Scientist: I have a nanobody posed against a pyridoxamine 5'-phosphate oxidase family protein from Nocardia. Residues are numbered sequentially along each chain.
Target sequence: MPAHRAGETRELSVEDSLDLLRSVRFGRIAFSRHALPTIRPVRHTIVDGCVVIAADPAMIRTLHRQVVAYEVDTIDLQTHLGRCVIITGVADTVTDPQELAHYQRGIQPDVILDNQLIVINPDIITGIEYIDSDSA
Starting nanobody: QVQLVESGGGLVQAGGSLRLSCGASGTDITINYMGWYRQASGKQRELVASIYKSGYTFYADSVKGRFTISRDNAKNTVYLQMNSLKPEDTAVYYCKANIVSGNSYRAYWGQGTQVTVSS

Predicted structure:
């Protein structure tokens, strides 16, 4: 009987990684809180290749100026195949009115902001695709 | 290997001008973001001006109206035109670039160039 084959991975191009980030509305931000790793699902938009997140004051205080990781994926729950992108960058609070107006352009009208945005400008982007060994 | 090289710093009298350049070396690279940062002695590094691939620019309040960031995509070079310089602008200026090279997307920092503004 044939052995069950393990799936394979391949590296995404930067273009494909950025396309994935733009194609989904939710991701997971990994950050440190009181020296403990924490992960939180958040809604995002992409403006100029940056991840933009609307955040309440407590989240702003925790994330501001922290190096974070942000993950998005399209992995299918049945097949376990799909794409995953992780960025690493500094989370910055948007305080300048001109900058705020710029980043708000990517925000859906049904997402009401309490005046505070976090922006993650990627310092590193990595993308992986999980593919079926039989189709490879 | 991608390298960033700053140039154009120096000593200038208050009210004068300098133009900083930051060139990125490497074949088949695309600059997605470029920022100029500065660090005065005993202070934290701060963002001065930035430019995205889209052409969007940002300036710190302390330099608005005096400094202009621009880019030359053919040369993979970003410029900072600094006019009406003040002694408070004295600092080491660093460029940072987020660069696509092959399948790699990474931020790079230059080594810095000194700007000194005398009164």
């Amino acid at each position: 009987m044939p052995a069950h084959r393990a799936g394979e991975t391949r590296e995404l191009s930067v273009e494909d990684s950025l396309d994935l980030l733009r194609s989904v509305r939710f991701g997971r931000i990994a950050f440190s809180r009181h020296a403990l790793p924490t992960i939180r699902p958040v809604r995002h938009t992409i403006v100029d290749g940056c991840v933009v997140i609307a955040a309440d004051p407590a989240m702003i205080r925790t994330l501001h100026r922290q190096v974070v990781a942000y993950e998005v994926d399209t992995i299918d729950l049945q097949t376990h195949l799909g794409r995953c992108v992780i960025i690493t960058g500094v989370a910055d609070t948007v305080t300048d009115p001109q900058e705020l107006a710029h980043y708000q352009r990517g925000i859906q009208p049904d997402v009401i902001l309490d005046n505070q945005l976090i922006v993650i400008n990627p310092d590193i982007i990595t993308g992986i695709e999980y593919i079926d060994s039989d189709s490879a | 290997q991608v390298q960033l090289v700053e140039s154009g710093g120096g000593l200038v009298q208050a009210g004068g001008s300098l133009r900083l350049s930051c060139g990125a070396s490497g074949t088949d690279i695309t600059i997605n973001y470029m920022g100029w940062y500065r660090q005065a002695s005993g202070k934290q590094r701060e963002l001065v001006a930035s430019i995205y691939k889209s052409g969007y620019t940002f300036y710190a309040d302390s330099v608005k109206g005096r400094f202009t960031i621009s880019r030359d995509n053919a040369k993979n070079t970003v410029y900072l035109q600094m006019n009406s310089l003040k002694p408070e602008d004295t600092a080491v200026y660093y460029c940072k670039a987020n660069i696509v090279s092959g399948n790699s997307y990474r931020a790079y920092w230059g080594q810095g160039t000194q700007v000194t503004v005398s009164s």
How does it sit?

Colleague: It leans on the target with CDR2 and CDR3. In CDR2, Y52 packs on the target's D48 and C50 and hydrogen-bonds to Y103, S54 hydrogen-bonds to D48, Y56 packs on H102, and F58 lies against D96 and E99. In CDR3, Y105 covers V14, P122, I124 and I125. Y105 and A107 also pair backbone to backbone with target strand residues I125 and D123. Nearby, N103 holds E11, N98 bonds to N121 and the backbone of P122, and V100 packs on V14. Two binder lysines form salt bridges: K64 with D96, and K96 with D123. Binder D61, though, sits near D96, a like charge.

Scientist: How far can I trust that?

Colleague: As a model only. The structures are computed, and every shift in binding we discuss is a prediction, not a measurement. Whether any of these designs really binds is unknown.

Scientist: The first candidate changes two CDR2 residues facing D48, Y52K and S54H. What happens?

Colleague: The pair is predicted to strongly destabilize the complex, so the baseline stays. Y52's packing and S54's hydrogen bond to D48 can't be traced into the candidate, because the model settles on no reliable pose. Lysine should be attracted to D48, so charge doesn't explain the loss. Histidine is much bulkier than serine, which may matter, but the two mutations can't be separated.

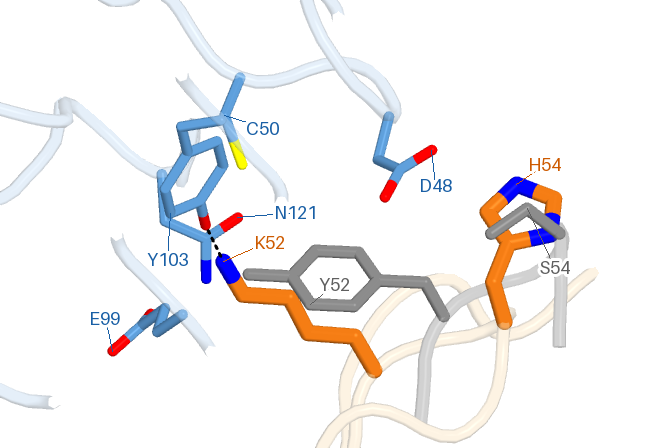
Close-up of Y52K and S54H, with the old side chains gray, the new ones orange and target residues D48, C50, E99, Y103 and N121 blue. The close-ups each come from a single predicted structure, whose polar contacts are dashed; some don't hold up in repeat predictions, and the text doesn't count them.

Scientist: Next, F58Q at the end of CDR2, together with G102S in CDR3.

Colleague: Predicted binding is unchanged, and the baseline is kept. F58 packs on D96 and E99. Q58 keeps E99, gives up D96 and gains a hydrogen bond to Y103, so a polar contact may make up for lost packing. Residue 102 only grazes V14, as glycine or as serine.

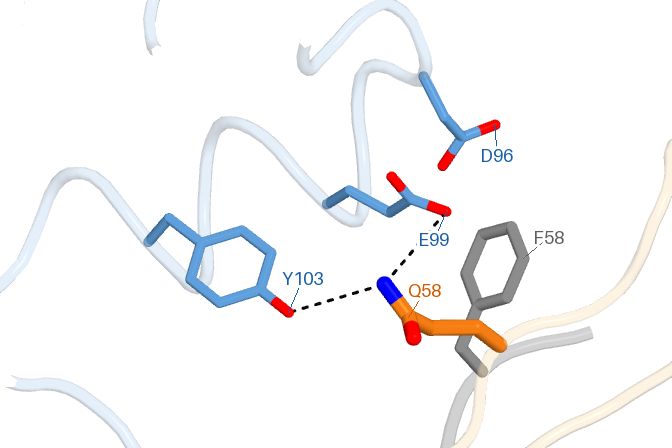
Close-up of F58Q, with target residues D96, E99 and Y103.

Scientist: And S54D with A107L, one in CDR2 and one late in CDR3?

Colleague: Predicted binding is strongly reduced, so neither is carried forward. S54 hydrogen-bonds to D48, and A107 sits on D123, paired with it through the backbone. No dependable pose shows what replaces those contacts. D54 would put a negative charge beside D48, a likely source of repulsion, but L107 could be just as responsible.

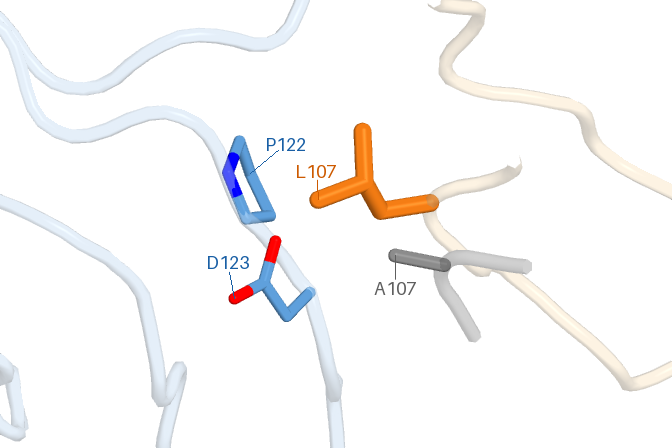
Close-up of A107L, with target residues P122 and D123.

Scientist: Back to position 58, now with F58M alone.

Colleague: No real change in predicted binding, and F58 stays. M58 still packs on E99 but loses D96. One greasy side chain replaces another, which probably explains how little moves.

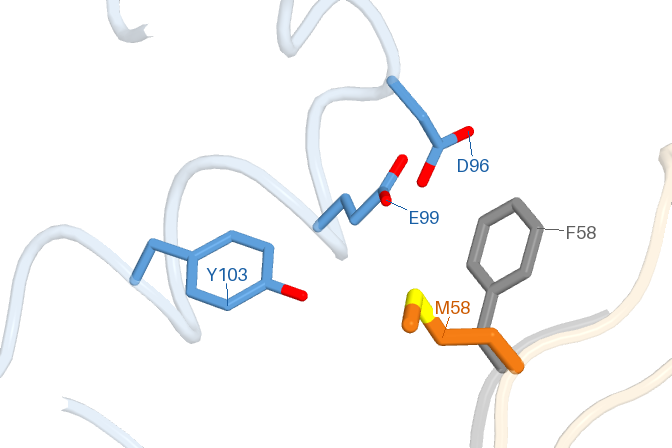
Close-up of F58M, with target residues D96, E99 and Y103.

Scientist: What about G102W, in the middle of CDR3?

Colleague: It is predicted to destabilize the complex strongly, and the baseline stands. G102 has only a faint contact with V14, so little is there to lose. The likelier problem is size: tryptophan is the largest side chain, while the small serine is tolerated here alongside F58Q. The candidate's own pose is too uncertain to confirm that.

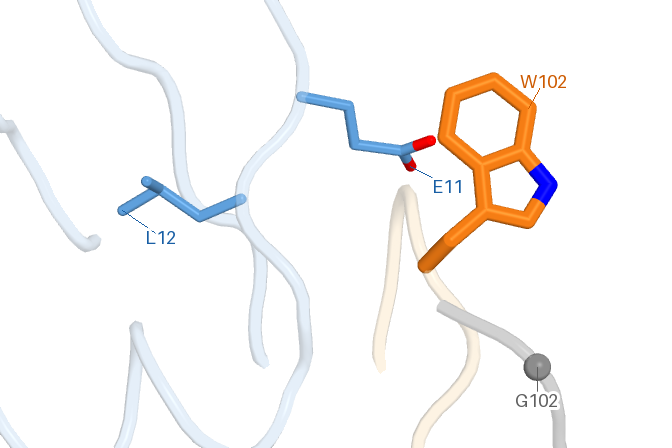
Close-up of G102W, laid onto the earlier design's pose, with target residues E11 and L12.

Scientist: One residue along, N103F?

Colleague: Again a large predicted loss, and N103 remains. N103 hydrogen-bonds to E11 and packs against it. Phenylalanine's side chain can't form that hydrogen bond, which probably hurts beside a charged residue. No trustworthy pose shows where the ring would go.

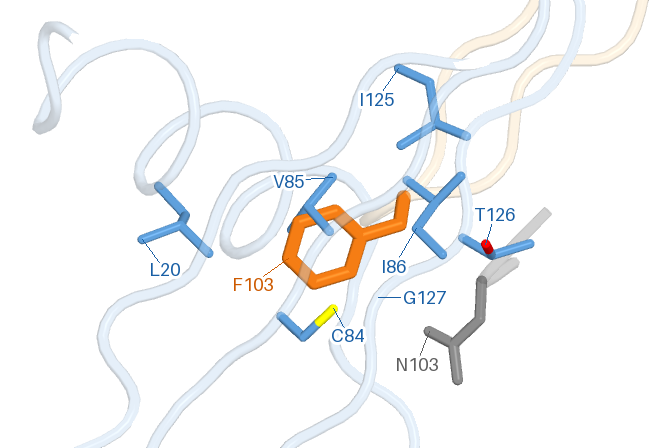
Close-up of N103F, laid onto the earlier design's pose, with target residues L20, C84, V85, I86, I125, T126 and G127.

Scientist: Then N98T, at the start of CDR3, where asparagine has two hydrogen bonds.

Colleague: Predicted binding is unchanged, so the baseline is kept. That is surprising, because the bonds to N121 and to the backbone of P122 both vanish, and T98 just brushes P122. The contacts don't explain why this costs nothing.

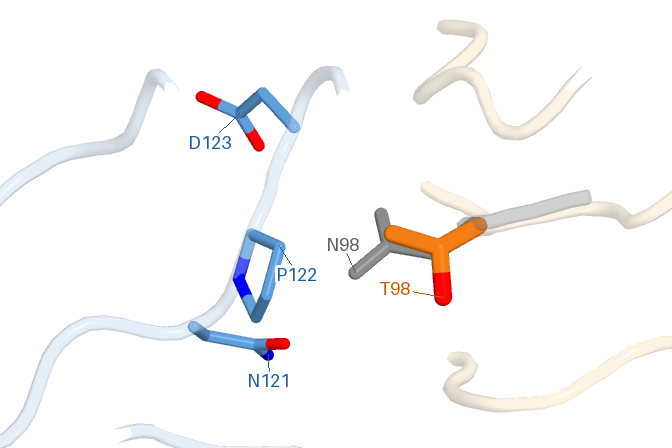
Close-up of N98T, with target residues N121, P122 and D123.

Scientist: S54E and Y56I, both in CDR2?

Colleague: Together they are predicted to destabilize the complex strongly, and both are dropped. S54 bonds to D48, and Y56 lays its ring on H102. Glutamate would bring a negative charge toward D48, and isoleucine has no aromatic ring to offer H102. Either could be the cause, and the model gives no firm pose to choose by.

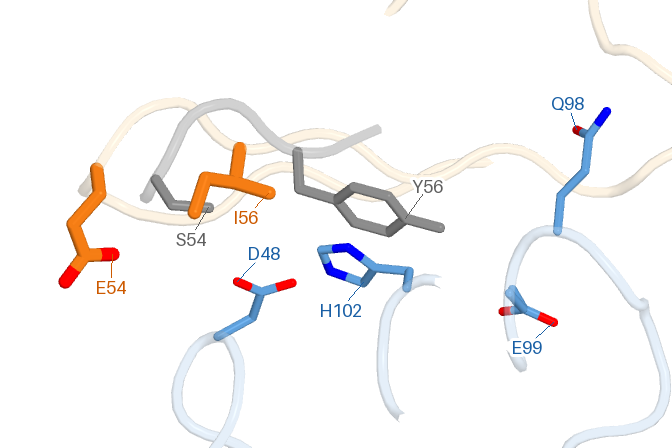
Close-up of Y56I and S54E, with target residues D48, Q98, E99 and H102.

Scientist: Now A107N by itself, where the binder pairs with D123.

Colleague: Predicted binding falls sharply, and A107 stays. This time one mutation carries the whole effect. Asparagine is larger and more polar than alanine, so the spot beside D123 probably favors something small. The backbone pairing seen with A107 can't be confirmed in the candidate.

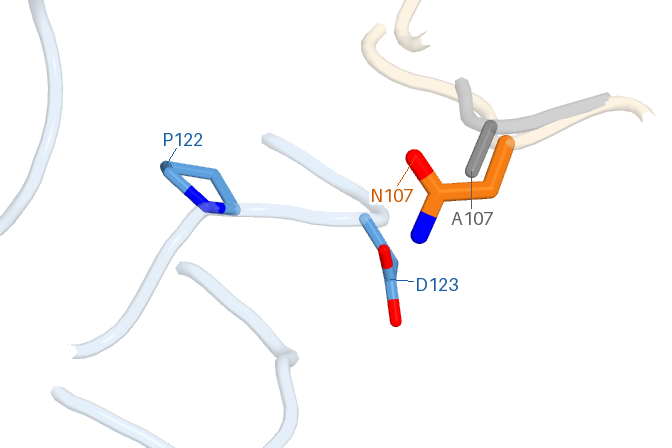
Close-up of A107N, laid onto the earlier design's pose, with target residues P122 and D123.

Scientist: N103L, then?

Colleague: Predicted binding is reduced, plainly though less drastically than with N103F. The baseline doesn't move. L103 packs on E11 and S13 but loses the hydrogen bond to E11. Extra greasy contact apparently doesn't repay the lost polar one.

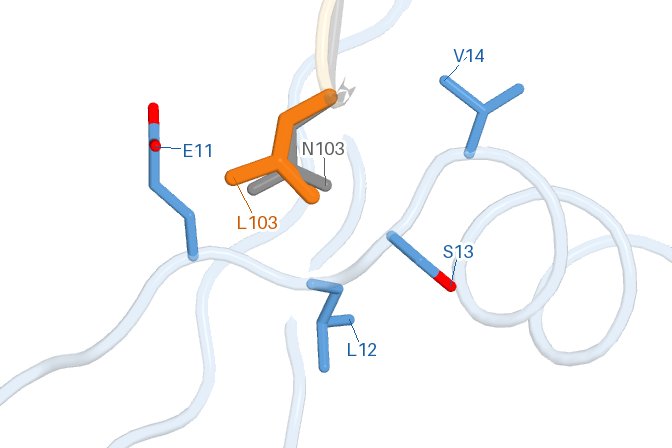
Close-up of N103L, with target residues E11, L12, S13 and V14.

Scientist: Position 58 once more, with F58K.

Colleague: This one is predicted to stabilize the complex, so K58 joins the baseline. F58 packs on D96 and E99. K58 stays on E99 and adds a salt bridge to it. A positive charge suits this acidic patch, which likely explains why lysine does better than phenylalanine, methionine or glutamine.

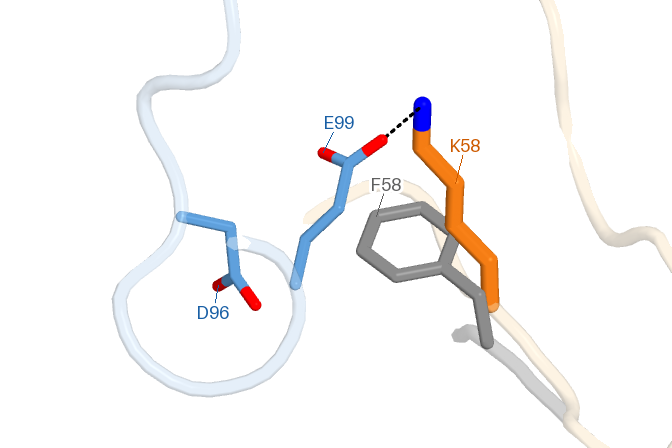
Close-up of F58K, with target residues D96 and E99.

Scientist: On that new baseline, N103L with R106Y, both in CDR3?

Colleague: Predicted binding is reduced, and neither mutation is kept. L103 again trades its hydrogen bond with E11 for packing on E11 and S13. R106 has only slight contact with D123 and I124, whereas Y106 packs on I124. That added packing doesn't rescue the pair. N103L also loses on its own, so it is the likelier culprit, though R106Y is never tested alone.

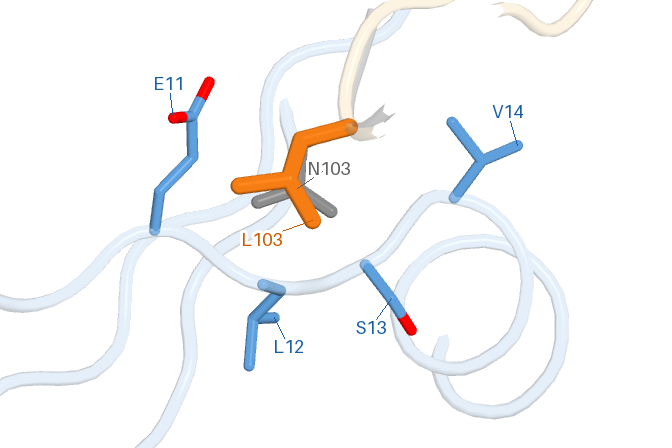
Close-up of N103L, with target residues E11, L12, S13 and V14.

Scientist: Y52R in CDR2 and N103T in CDR3?

Colleague: Predicted binding holds level, so the baseline keeps Y52 and N103. Y52 packs on D48 and C50. R52 gives up C50 but gains a salt bridge with D48, a hydrogen bond to D48's backbone and another to N121. Meanwhile N98 loses its own bond to N121. T103 keeps the hydrogen bond to E11, though not the packing. Gains and losses may simply cancel.

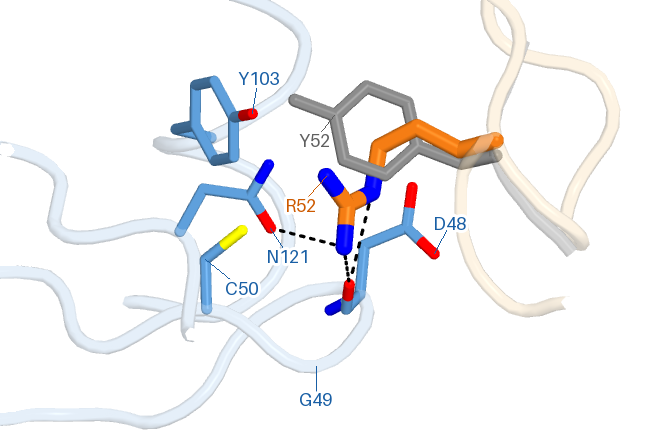
Close-up of Y52R, with target residues D48, G49, C50, Y103 and N121.

Scientist: Y52F with V100G?

Colleague: Predicted binding is improved, and both mutations enter the baseline. F52 still packs on D48 and C50 and now reaches N121. G100 gives up most of V100's packing on V14. Elsewhere, N32 in CDR1 gains a hydrogen bond to D48's backbone, G102 pairs backbone to backbone with V14, and D61 is no longer close to D96. Y105 loses I124. Phenylalanine keeps the aromatic face without the polar hydroxyl, which may suit this packing, but the gain belongs to the pair.

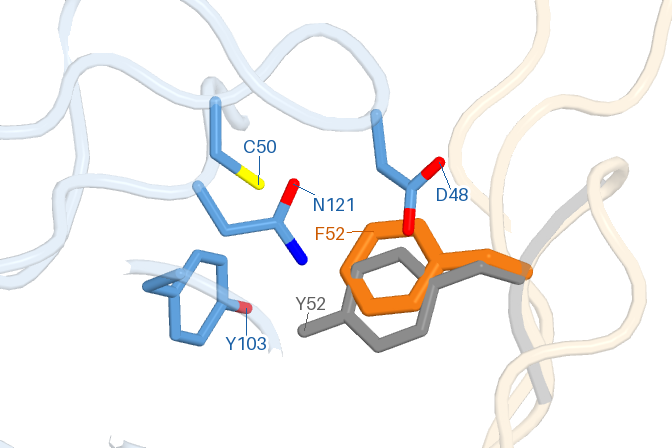
Close-up of Y52F, with target residues D48, C50, Y103 and N121.

Scientist: S104T, a small step in CDR3?

Colleague: It makes no difference to predicted binding, and S104 stays. Either residue only skims V14, and the two are alike in size and polarity, so a flat result makes sense.

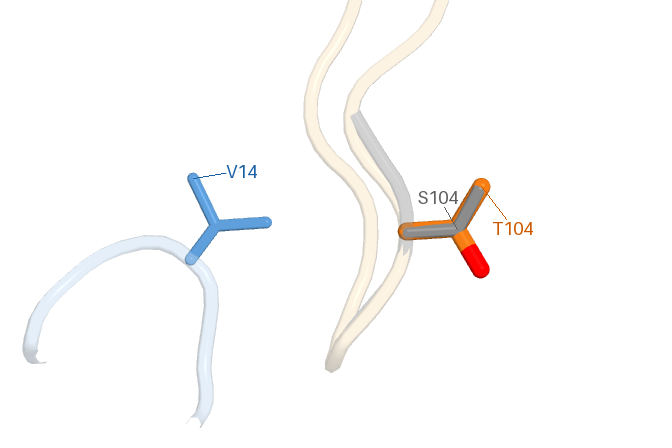
Close-up of S104T, with target residue V14.

Scientist: Y105N and A107K, on the stretch that pairs with the target strand?

Colleague: The complex is predicted to be strongly destabilized, and the baseline is unchanged. Y105 packs on V14, P122 and I125, and asparagine is too small and polar to replace that aromatic surface. K107 might be drawn to D123, yet any such attraction doesn't save the pair. With no reliable pose, the blame can't be divided.

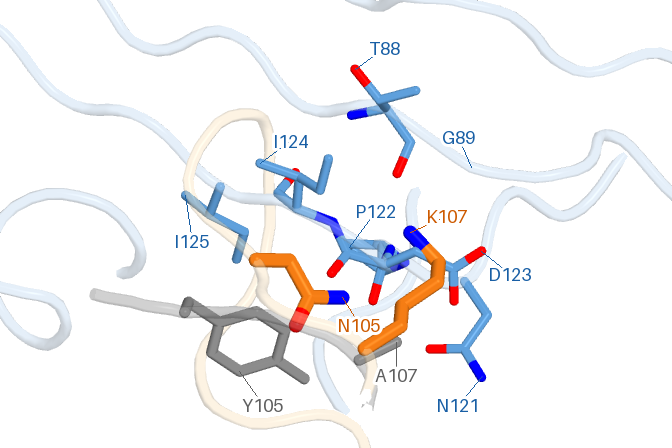
Close-up of Y105N and A107K, laid onto the earlier design's pose, with target residues T88, G89, N121, P122, D123, I124 and I125.

Scientist: And Y33Q in CDR1 with Y105E?

Colleague: Another large predicted loss, so both are left out. Y33 hardly meets N121, while Y105 has its broad packing to lose. A charged glutamate is a poor match for V14, P122 and I125, which makes Y105E the likelier cause, though the pair doesn't prove it.

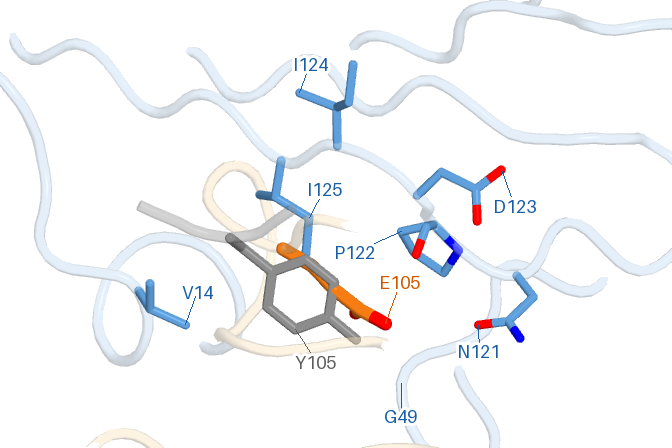
Close-up of Y105E, laid onto the earlier design's pose, with target residues V14, G49, N121, P122, D123, I124 and I125.

Scientist: So which design comes out on top?

Colleague: The baseline carrying F58K, Y52F and V100G. Its predicted binding is improved over the start, and its modelled interface is confident.
Final nanobody: QVQLVESGGGLVQAGGSLRLSCGASGTDITINYMGWYRQASGKQRELVASIFKSGYTKYADSVKGRFTISRDNAKNTVYLQMNSLKPEDTAVYYCKANIGSGNSYRAYWGQGTQVTVSS

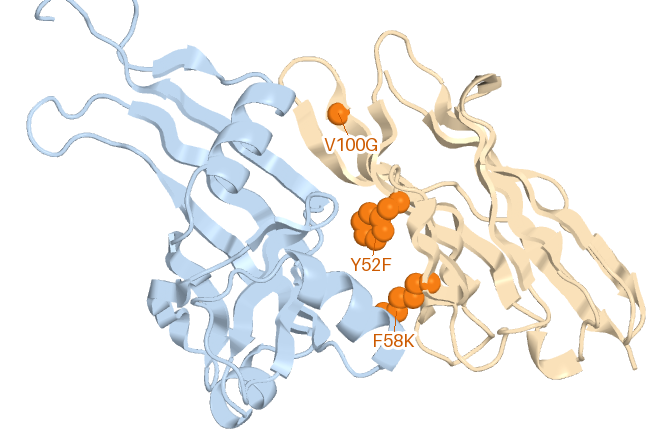
The whole final complex, with the target pale blue, the binder pale orange and the side chains that differ from the start as orange spheres.

Scientist: What does this target want from a binder?

Colleague: The predictions favor an aromatic at 105, over V14, P122 and I125; both polar replacements fail, though each has a partner mutation. They favor a small residue at 107, beside D123: asparagine fails alone, and leucine and lysine fail in pairs. At 103 they favor a polar side chain that can hydrogen-bond to E11. Asparagine does this, threonine is tolerated alongside Y52R, and leucine and phenylalanine lose.

At 58, lysine is favored for its salt bridge with E99. At 52, phenylalanine looks good beside D48 and C50, but its gain is shared with V100G. Arginine is tolerated there, while lysine fails alongside S54H. Serine at 54 is the safe choice near D48, since every replacement fails, always in company. Tyrosine at 56 is worth keeping on H102, on the weaker evidence of one paired loss.

Avoid bulk at 102, where tryptophan fails. Positions 98 and 104 look forgiving. K64 and K96 face D96 and D123 with matching charges and are never varied, so keeping them is sensible but untested.